# Filling a greasy groove with a polar rim: a minibinder against a DUF4440 domain

The target is a DUF4440 domain-containing protein from Actinomycetota, and its binding site sets two chemical demands at once. Its floor is hydrophobic, with I18, F20, W28, L69, M98 and F100 offering aliphatic and aromatic surface. Its edges are polar: E104, S128, D129 and N130 on one side, and H67, D71, H72 and H102 near the helices. A binder must bury greasy side chains without leaving the polar groups around them unsatisfied.

The starting design is a 94-residue helical minibinder. Its N-terminal loop, residues 1 to 7, runs into the groove, with F2 as the deepest hydrophobic contact and R3 and R4 beside it. Helix 3 covers the neighbouring surface with Y41, F45, D46 and M49, while K74 on helix 4 forms a salt bridge with target D71.

Every structure and every outcome described here was computed; none was measured at the bench.

Target sequence: MTEKERIGSIVDEAYELIGFEPGEQPQWQDFCRLFVPSATLALRVFPQDDAITVMSLEEYSQAQMQHGLSDHGYTETPTNRTVEIFGSVAVVHQNFTMNFTHQEPSNAIDVFLLARDAAAWRIVSVVSDNT

Starting design: PFRRVFSSKFLKALKKHNLSIEDVVNEIKAENPNLSKRELYSFLFDAYMSVMAIYEEGGDEEDLEEAFREVAKKHGVNLDYEDLKDIFREAFEQ

Backbone model:
């Protein structure tokens, strides 16, 4: 398995783990294991928000599970991907589709920054926007 | 990482009534001054999908209103279903 394939598998697992059935939550514990503990996510929770919010993993999970928002099913489908490796650091540009149970799919992009610690790649940060 | 994007059908239905999401949020905020814009976006996102779920199941007007009322209660929002009823119908019929 190449390093690009190892990195791709981590990103694929993130998209699998973030999905959930109506009334449930993402597998947050498993999702968070893909990241370094001090990782950050930077995004607008709604495109209409005035500014990007930089969040810890805990802050991100809380922001996404606010009252009643978990009542609907959600999945993410990765589409086009590029992976660039710079020694023990990598950048992934990932286009993906957001699938909400009761509305049409929407397109977005994640930019992942990863680092290899000893033998394991982990996500250091994700920056996201709508497309 | 996901974020909550409003349906284009919902936005188009609002536009037919000469409204943006911001217009709707501002109107709701006038009756709900202690709620933030983020909280009201969350409410509208949840309300749209909850009402569409009932439409998809073939629910009647009473079922739609009850679903909306439950979502409004969950978010602590003071708003009557009648205020958005036509918007939801138009969005579903697209």
């Amino acid at each position: 398995m190449t390093e690009k394939e190892r990195i791709g598998s981590i990103v694929d697992e993130a998209y699998e783990l973030i999905g959930f059935e109506p009334g449930e939550q993402p597998q947050w514990q498993d999702f968070c294991r893909l990241f370094v503990p001090s990782a950050t996510l930077a995004l607008r929770v709604f495109p209409q928000d005035d500014a990007i919010t930089v969040m810890s993993l805990e802050e991100y999970s809380q922001a996404q599970m606010q009252h009643g928002l978990s009542d609907h099913g959600y999945t993410e489908t990765p589409t086009n991907r590029t992976v660039e490796i710079f020694g023990s650091v990598a950048v992934v540009h990932q286009n993906f589709t957001m699938n909400f149970t009761h509305q049409e799919p929407s397109n977005a992009i994640d930019v992942f920054l990863l680092a290899r610690d000893a033998a394991a790649w982990r996500i250091v940060s994700v920056v996201s926007d709508n497309t | 990482p996901f974020r909550r994007v409003f349906s284009s059908k919902f936005l188009k239905a609002l536009k037919k009534h000469n409204l943006s999401i911001e217009d709707v949020v501002n109107e709701i905020k006038a009756e709900n001054p202690n709620l933030s814009k983020r909280e009201l976006y969350s409410f509208l996102f949840d309300a749209y999908m909850s009402v569409m779920a009932i439409y998809e199941e073939g629910g009647d007007e009473e079922d739609l209103e009850e679903a909306f009322r439950e979502v409004a209660k969950k978010h602590g929002v003071n708003l009557d279903y009648e205020d958005l009823k036509d918007i939801f119908r138009e969005a579903f019929e697209q």

Each mutant below was compared with the running best, which at first was the starting design.

## 1. R4S + A53Q

This mutant joined a substitution in the N-terminal loop to one on helix 3. Together they were predicted to leave the stability of the complex about unchanged, so the starting design remained the running best. R4 had lain against target F46, Q64 and L69 and hydrogen-bonded to Q64. S4 kept only F46 and gained a hydrogen bond to H67. At position 53, alanine had only touched H102, whereas glutamine also hydrogen-bonded to it. The new polar contacts may have offset the lost ones.

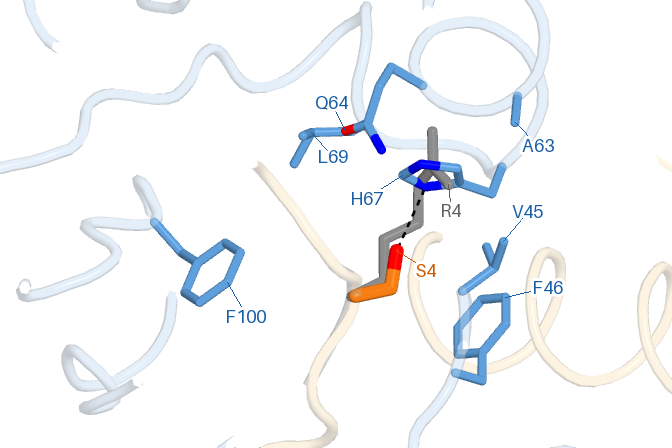
Close-up of R4S, with the old side chain in gray, the new one in orange and target residues including F46, Q64, H67 and L69 in blue. In every panel, a dashed line is a polar contact in that particular model; some don't hold up in repeat predictions, and the text doesn't count them.

## 2. D46N + M49Y

Both substitutions sat on helix 3, facing the target's histidines. The pair was predicted to destabilize the complex and was not carried forward. D46 had hydrogen-bonded to target H72 despite lying near the acidic D71. N46 removed the negative charge but turned to the backbone of H67 and G68, giving up H72. Y49 kept contact with H72 and H102, lost F100, and hydrogen-bonded to the backbone of D71. Losing the D46–H72 hydrogen bond may have cost more than easing the repulsion gained, though the bulkier Y49 could equally be responsible.

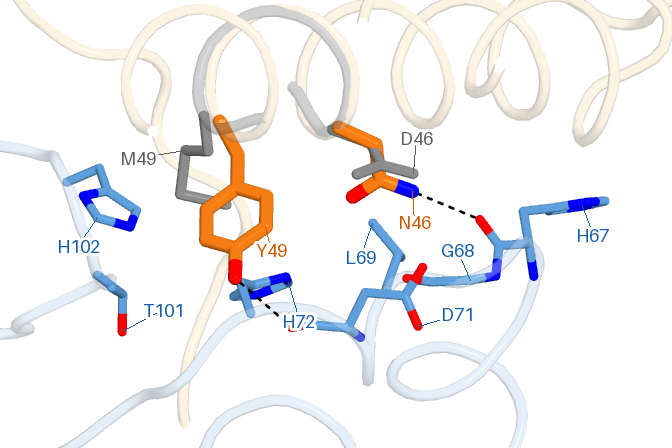
Close-up of D46N and M49Y, with target residues H67, G68, D71, H72 and H102.

## 3. P1Y + R3K

Here two residues at the very start of the binder's loop changed. The mutant was predicted to destabilize the complex, and the running best stood. P1 had touched target L41, Y60, D110 and V126; Y1 kept only Y60, while its backbone gained hydrogen bonds to Y60 and Q64. K3 preserved the positive charge of R3 and reached S128 and the backbone of D129, but lost its contact with M98 and its hydrogen bond to N130. The narrower set of side-chain contacts at both positions is a plausible reason, and the two effects cannot be separated.

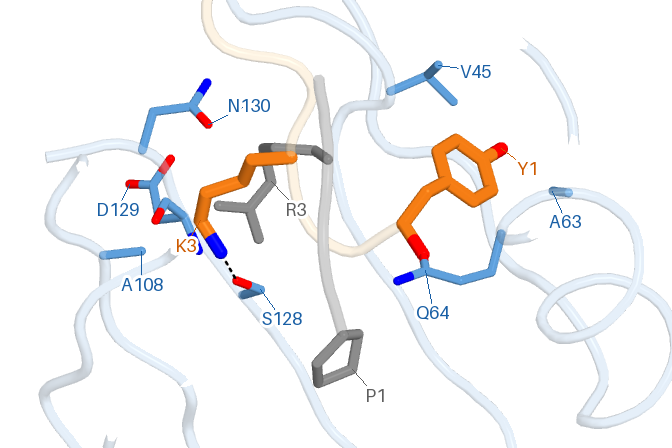
Close-up of P1Y and R3K, with the old binder laid onto the new pose and target residues Q64, S128, D129 and N130.

## 4. F2S + M49Y

This mutant paired a small polar residue at the deepest loop position with tyrosine on helix 3. It was predicted to destabilize the complex, and the starting design was kept. F2 had filled space between target I18, F20, Q64 and Y74. S2 rested only against Y74, though it hydrogen-bonded to Q64 and its backbone still bonded to Y60 and E76. Y49 kept all the contacts of M49 and added Q103. Serine is probably too small to fill the space left by phenylalanine, but Y49 was also present and may have contributed.

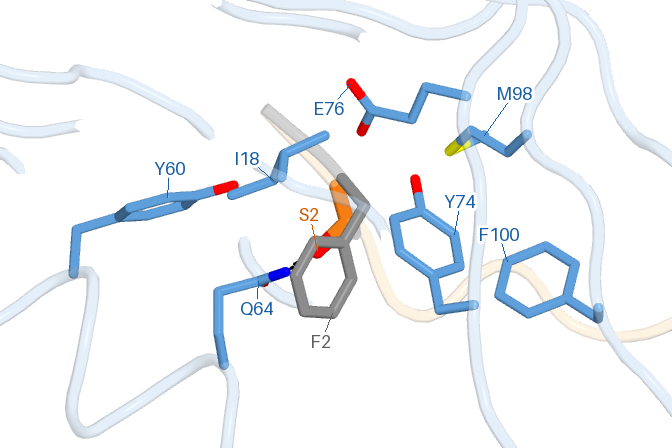
Close-up of F2S, with target residues I18, Y60, Q64, Y74 and E76.

## 5. F2R + D46E

A long, charged side chain replaced F2, while the acid on helix 3 grew by one carbon. The combination was predicted to destabilize the complex and was set aside. R2 hydrogen-bonded to target Q64 and the backbone of A63 and lay against L69, but lost I18 and F20. E46 kept the negative charge near D71 and lost the hydrogen bond that D46 had made to H72. That lost bond is a plausible contributor, although the share owed to R2 is unknown.

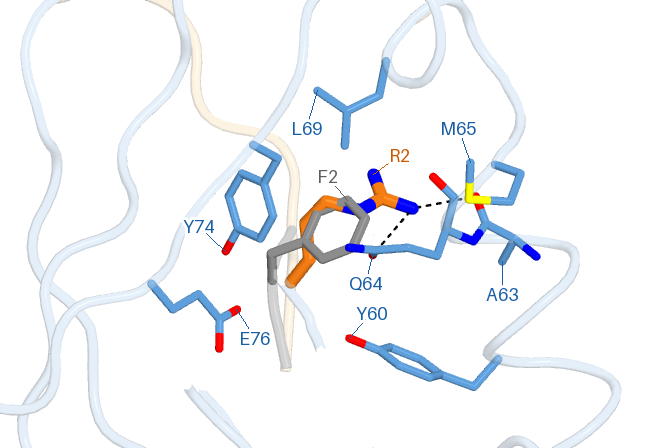
Close-up of F2R, with target residues Y60, A63, Q64, L69 and Y74.

## 6. S7M

This single substitution fell at the end of the N-terminal loop, just before helix 1. It was predicted to destabilize the complex strongly, and the running best did not change. S7 had touched target Q103 and hydrogen-bonded to E104. With M7, the modelled binder was not placed reliably on the target, so there are no new contacts to interpret. Methionine's side chain cannot replace serine's hydrogen bond to an acid, which may be part of the reason.

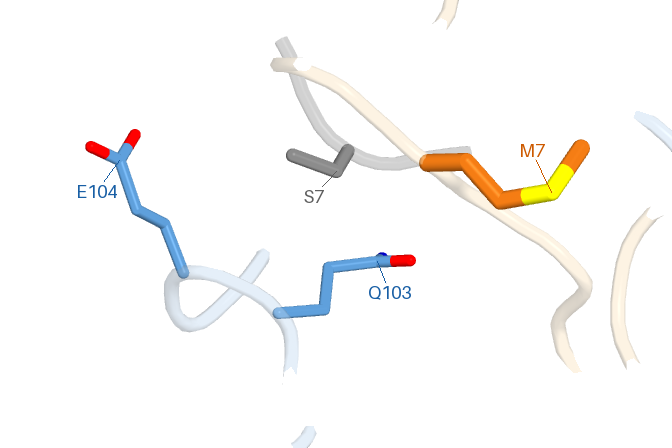
Close-up of S7M, with target residues Q103 and E104.

## 7. R4K + F45V

One substitution kept the charge at loop position 4, and the other trimmed an aromatic ring on helix 3. The mutant was predicted to make little difference to the complex, so it was not adopted. K4 still lay against target F46 and L69 but lost both hydrogen bonds to Q64. V45 kept L69 and gave up F46 and F100. Nearby, V5 gained contacts with P47 and F100 while losing M98. These small shifts may have balanced the losses.

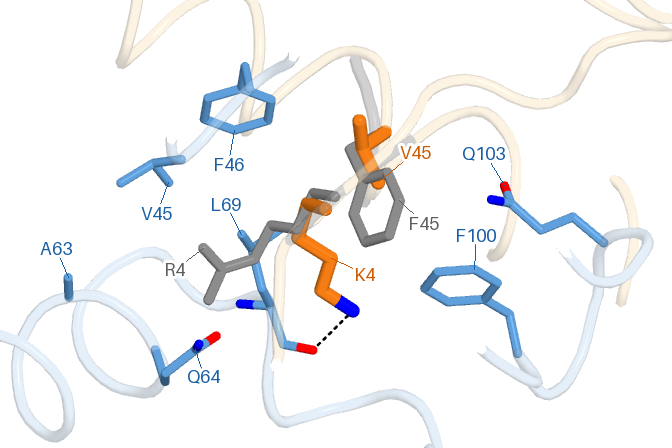
Close-up of R4K and F45V, with target residues F46, Q64, L69 and F100.

## 8. V5H

V5 sits in the middle of the N-terminal loop, against target M98 and S106. Replacing it with histidine was predicted neither to stabilize nor to destabilize the complex noticeably, and V5 was retained. H5 kept those contacts and the backbone hydrogen bond to Q103, then added F100 and a side-chain hydrogen bond to Q103. The contacts alone do not explain why these additions brought no predicted gain.

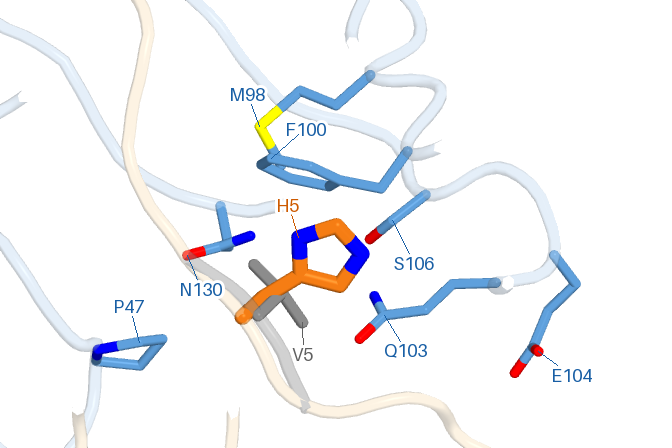
Close-up of V5H, with target residues M98, F100, Q103 and S106.

## 9. R4F + Y41S

This mutant put an aromatic ring at loop position 4 and removed one from helix 3. Its predicted stability was about that of the running best, which stayed in place. F4 rested against target V45, F46 and L69 but lost the hydrogen bonds R4 had made to Q64. S41 still touched F46 and exchanged its contact with Q48 for a hydrogen bond. Any benefit from the ring at position 4 could have been masked by the loss of the one at 41.

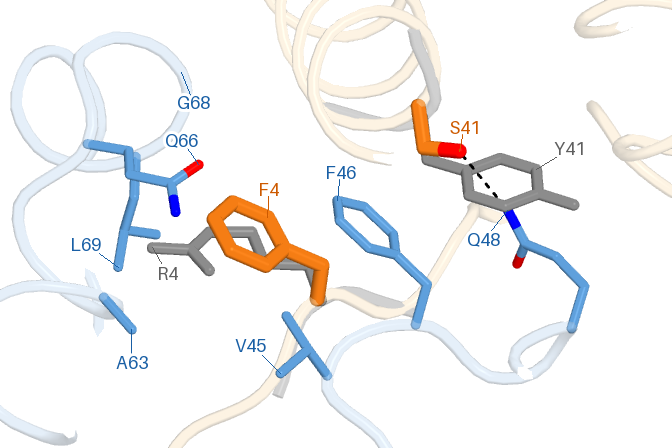
Close-up of R4F and Y41S, with target residues V45, F46, Q48 and L69.

## 10. R4Y

Loop position 4 was changed alone, to tyrosine. The substitution was predicted to stabilize the complex, and Y4 entered the running best. It kept R4's contacts with target F46, Q64 and L69 and the hydrogen bond to the backbone of Q64, losing only the one to the Q64 side chain. Tyrosine probably suits this spot because it combines an aromatic face for F46 and L69 with a polar group for Q64. Serine, lysine and phenylalanine each lacked part of that combination.

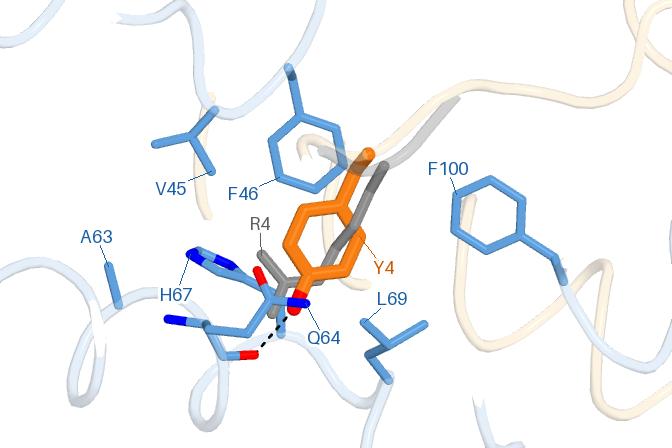
Close-up of R4Y, with target residues V45, F46, Q64 and L69.

## 11. F2K + F45I

With Y4 in place, this mutant tried lysine at position 2 and a branched aliphatic residue at 45. It was predicted to have almost no effect on stability, and the running best was left alone. K2 kept contact with target Q64 and Y74 but lost I18, while its backbone gained a hydrogen bond to Q64. I45 held on to F46 and L69 and lost F100. Lysine's long chain may have preserved enough contact to limit the cost of losing the ring.

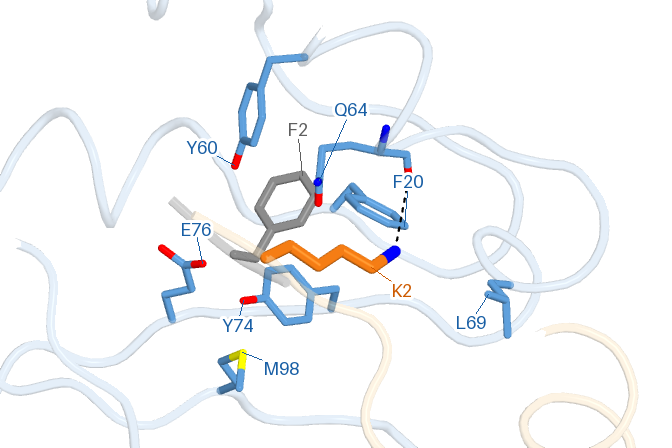
Close-up of F2K, with target residues Y60, Q64, Y74 and E76.

## 12. R3Q + A53G

The loop lost a positive charge and helix 3 lost a methyl group. Together the substitutions were predicted to stabilize the complex, and both were carried forward. R3 had hydrogen-bonded to target S128 and the backbone of D129. Q3 instead bonded to D129, N130 and the backbone of R44 and N130, and touched P47. G53 retained only a marginal contact with H102. Glutamine's uncharged polar group seems well matched to this edge, but no mutant tested Q3 apart from G53.

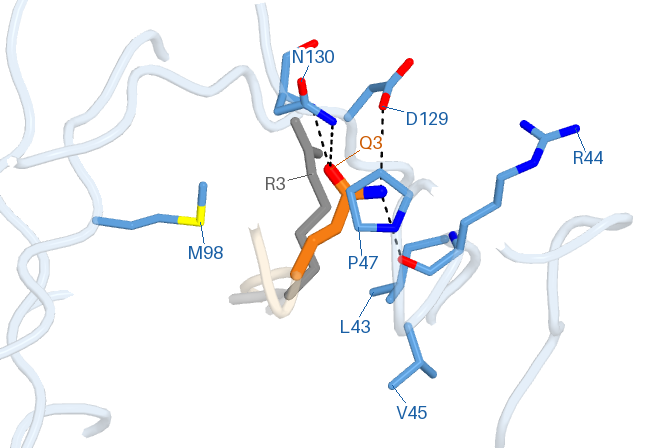
Close-up of R3Q, with target residues R44, P47, D129 and N130.

## 13. F2Y + S7I

Two loop residues changed, one gaining a hydroxyl and the other becoming aliphatic. The mutant was predicted to destabilize the complex strongly, and the running best was retained. F2 had touched target I18, Q64, L69, Y74 and M98; Y2 lost all of these and kept only a backbone hydrogen bond, to E76. I7 lost the hydrogen bond to E104 and nearly all contact with Q103. As with methionine, a hydrophobic residue at 7 could not satisfy E104, but the separate cost of Y2 is unclear.

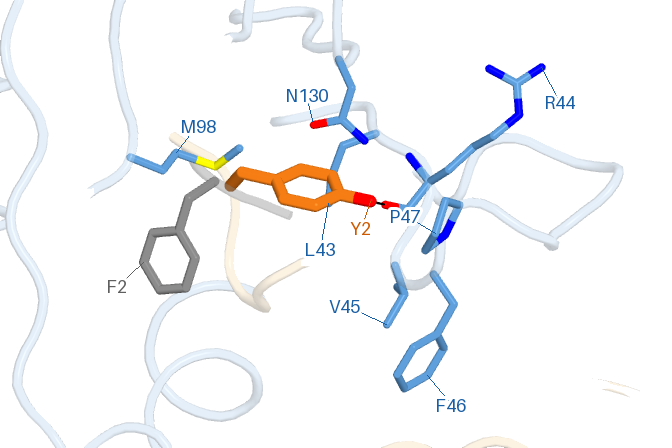
Close-up of F2Y, with target residues L43, V45, M98 and N130.

## 14. Y41F + D46K

On helix 3, one substitution removed a hydroxyl and the other reversed a charge. The pair was predicted to destabilize the complex and was dropped. F41 kept Y41's contacts with target F46 and Q48. K46 formed a salt bridge with D71 and touched H72, but the hydrogen bond from D46 to H72 was gone. That loss may have outweighed the new salt bridge, as the other replacements of D46 had also given up this bond.

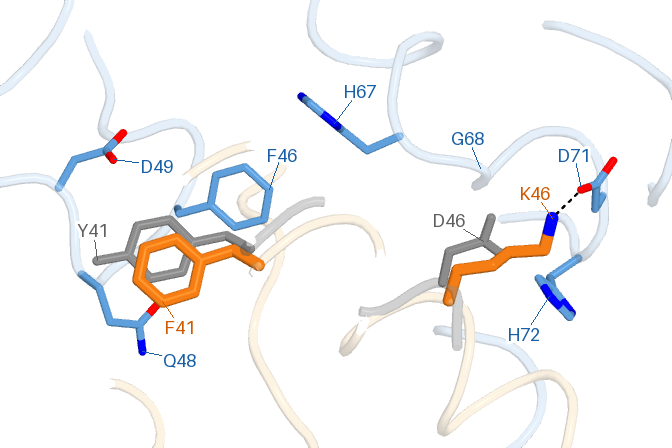
Close-up of Y41F and D46K, with target residues F46, Q48, D71 and H72.

## 15. M49L

This single substitution on helix 3 exchanged one hydrophobic side chain for a more compact one. It was predicted to stabilize the complex, and L49 joined the running best. M49 had touched target L69, H72, F100, T101 and H102; L49 kept H72 and H102 and added Q103. Y4 meanwhile gained contact with F100. The shorter list of contacts does not explain the predicted gain.

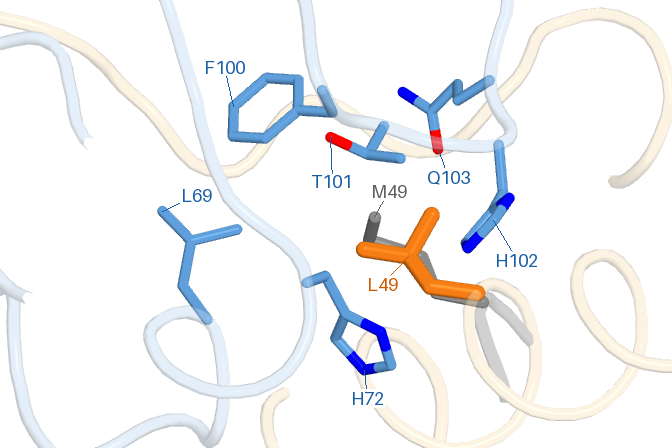
Close-up of M49L, with target residues L69, H72, F100, H102 and Q103.

## 16. F2W + S8K

A larger aromatic residue entered the groove, and a lysine replaced the first serine of helix 1. The mutant was predicted to stabilize the complex, so both changes were kept. W2 held every side-chain contact of F2 and added target P26, W28 and M65, while its backbone regained a hydrogen bond to E76. K8 lost the side-chain hydrogen bond to E104 but kept the backbone one. The larger ring system probably filled more of the hydrophobic floor, though K8's contribution was not isolated.

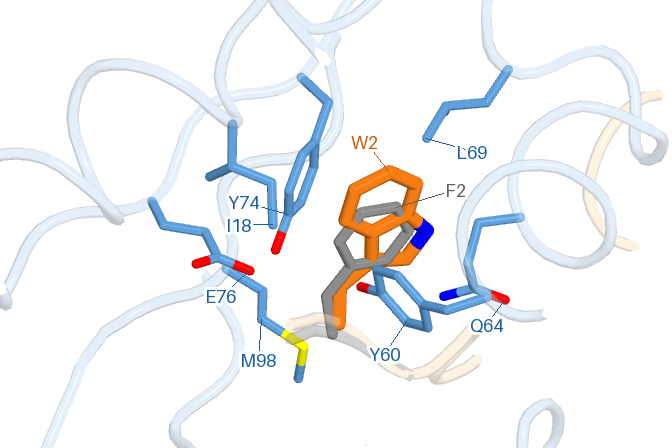
Close-up of F2W, with target residues I18, Q64, L69, Y74 and M98.

## 17. Q3N + Y41D

The last mutant shortened the loop amide and put an acid on helix 3. It was predicted to destabilize the complex strongly and was rejected. N3 kept a hydrogen bond to the backbone of target R44 but lost those to D129 and N130. D41 still touched F46 and hydrogen-bonded to Q48, yet lay near the acidic D49. Shorter reach at 3 and charge repulsion at 41 are both plausible causes.

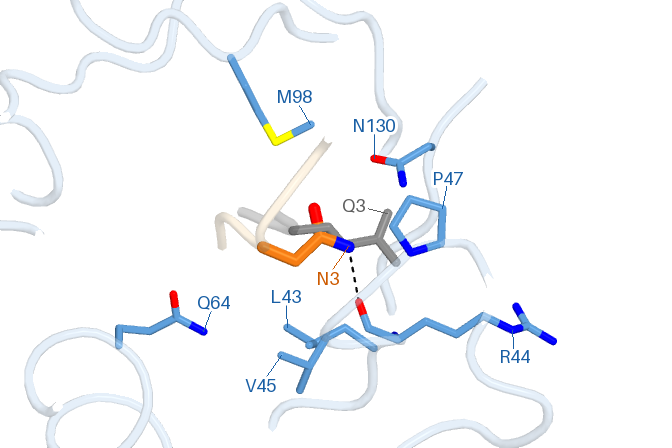
Close-up of Q3N, with target residues R44, V45, P47 and N130.

## The overall best

The mutant from trial 16 remained the overall best, carrying F2W + R3Q + R4Y + S8K + M49L + A53G. It was predicted to be far more stable in complex with the target than the starting design.

Final design: PWQYVFSKKFLKALKKHNLSIEDVVNEIKAENPNLSKRELYSFLFDAYLSVMGIYEEGGDEEDLEEAFREVAKKHGVNLDYEDLKDIFREAFEQ

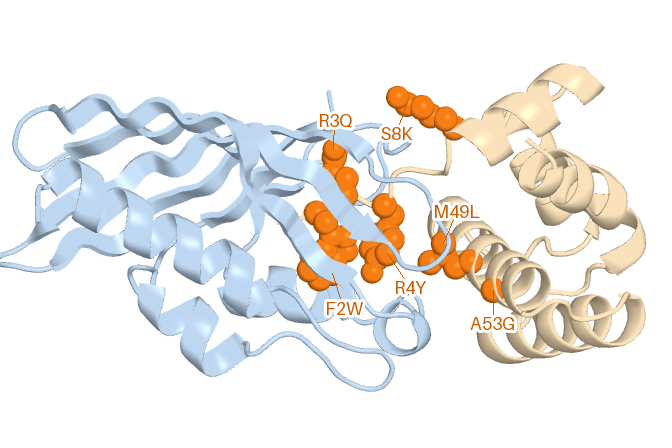
The whole final complex, with the target in pale blue, the binder in pale orange and the side chains that differ from the start as orange spheres.

## What this target wants from a binder

The predictions favor an N-terminal loop that carries much of the interface. Position 2 wants a large aromatic side chain against I18, W28, L69 and M98: tryptophan appeared in the best design, while serine, arginine and tyrosine appeared only in weaker mutants. Lysine was tolerated beside F45I. Position 4 has the clearest support, since tyrosine improved the prediction alone, pairing an aromatic surface with a hydrogen bond to Q64. Position 3 appears to want glutamine, long enough to reach D129 and N130, though each test there included a second change.

Position 7 should stay small and polar beside E104. Methionine alone was predicted to be strongly damaging, and isoleucine appeared in a similarly poor pair.

On helix 3, leucine is favored at 49, for reasons the contacts leave open. D46 is best kept for its hydrogen bond to H72, since asparagine, glutamate and lysine all lost it in weaker pairs. Position 45 tolerated smaller aliphatic residues, and 41 tolerated serine, but an acid at 41 is best avoided near D49. The effects of K8 and G53 remain unresolved because neither was tested alone.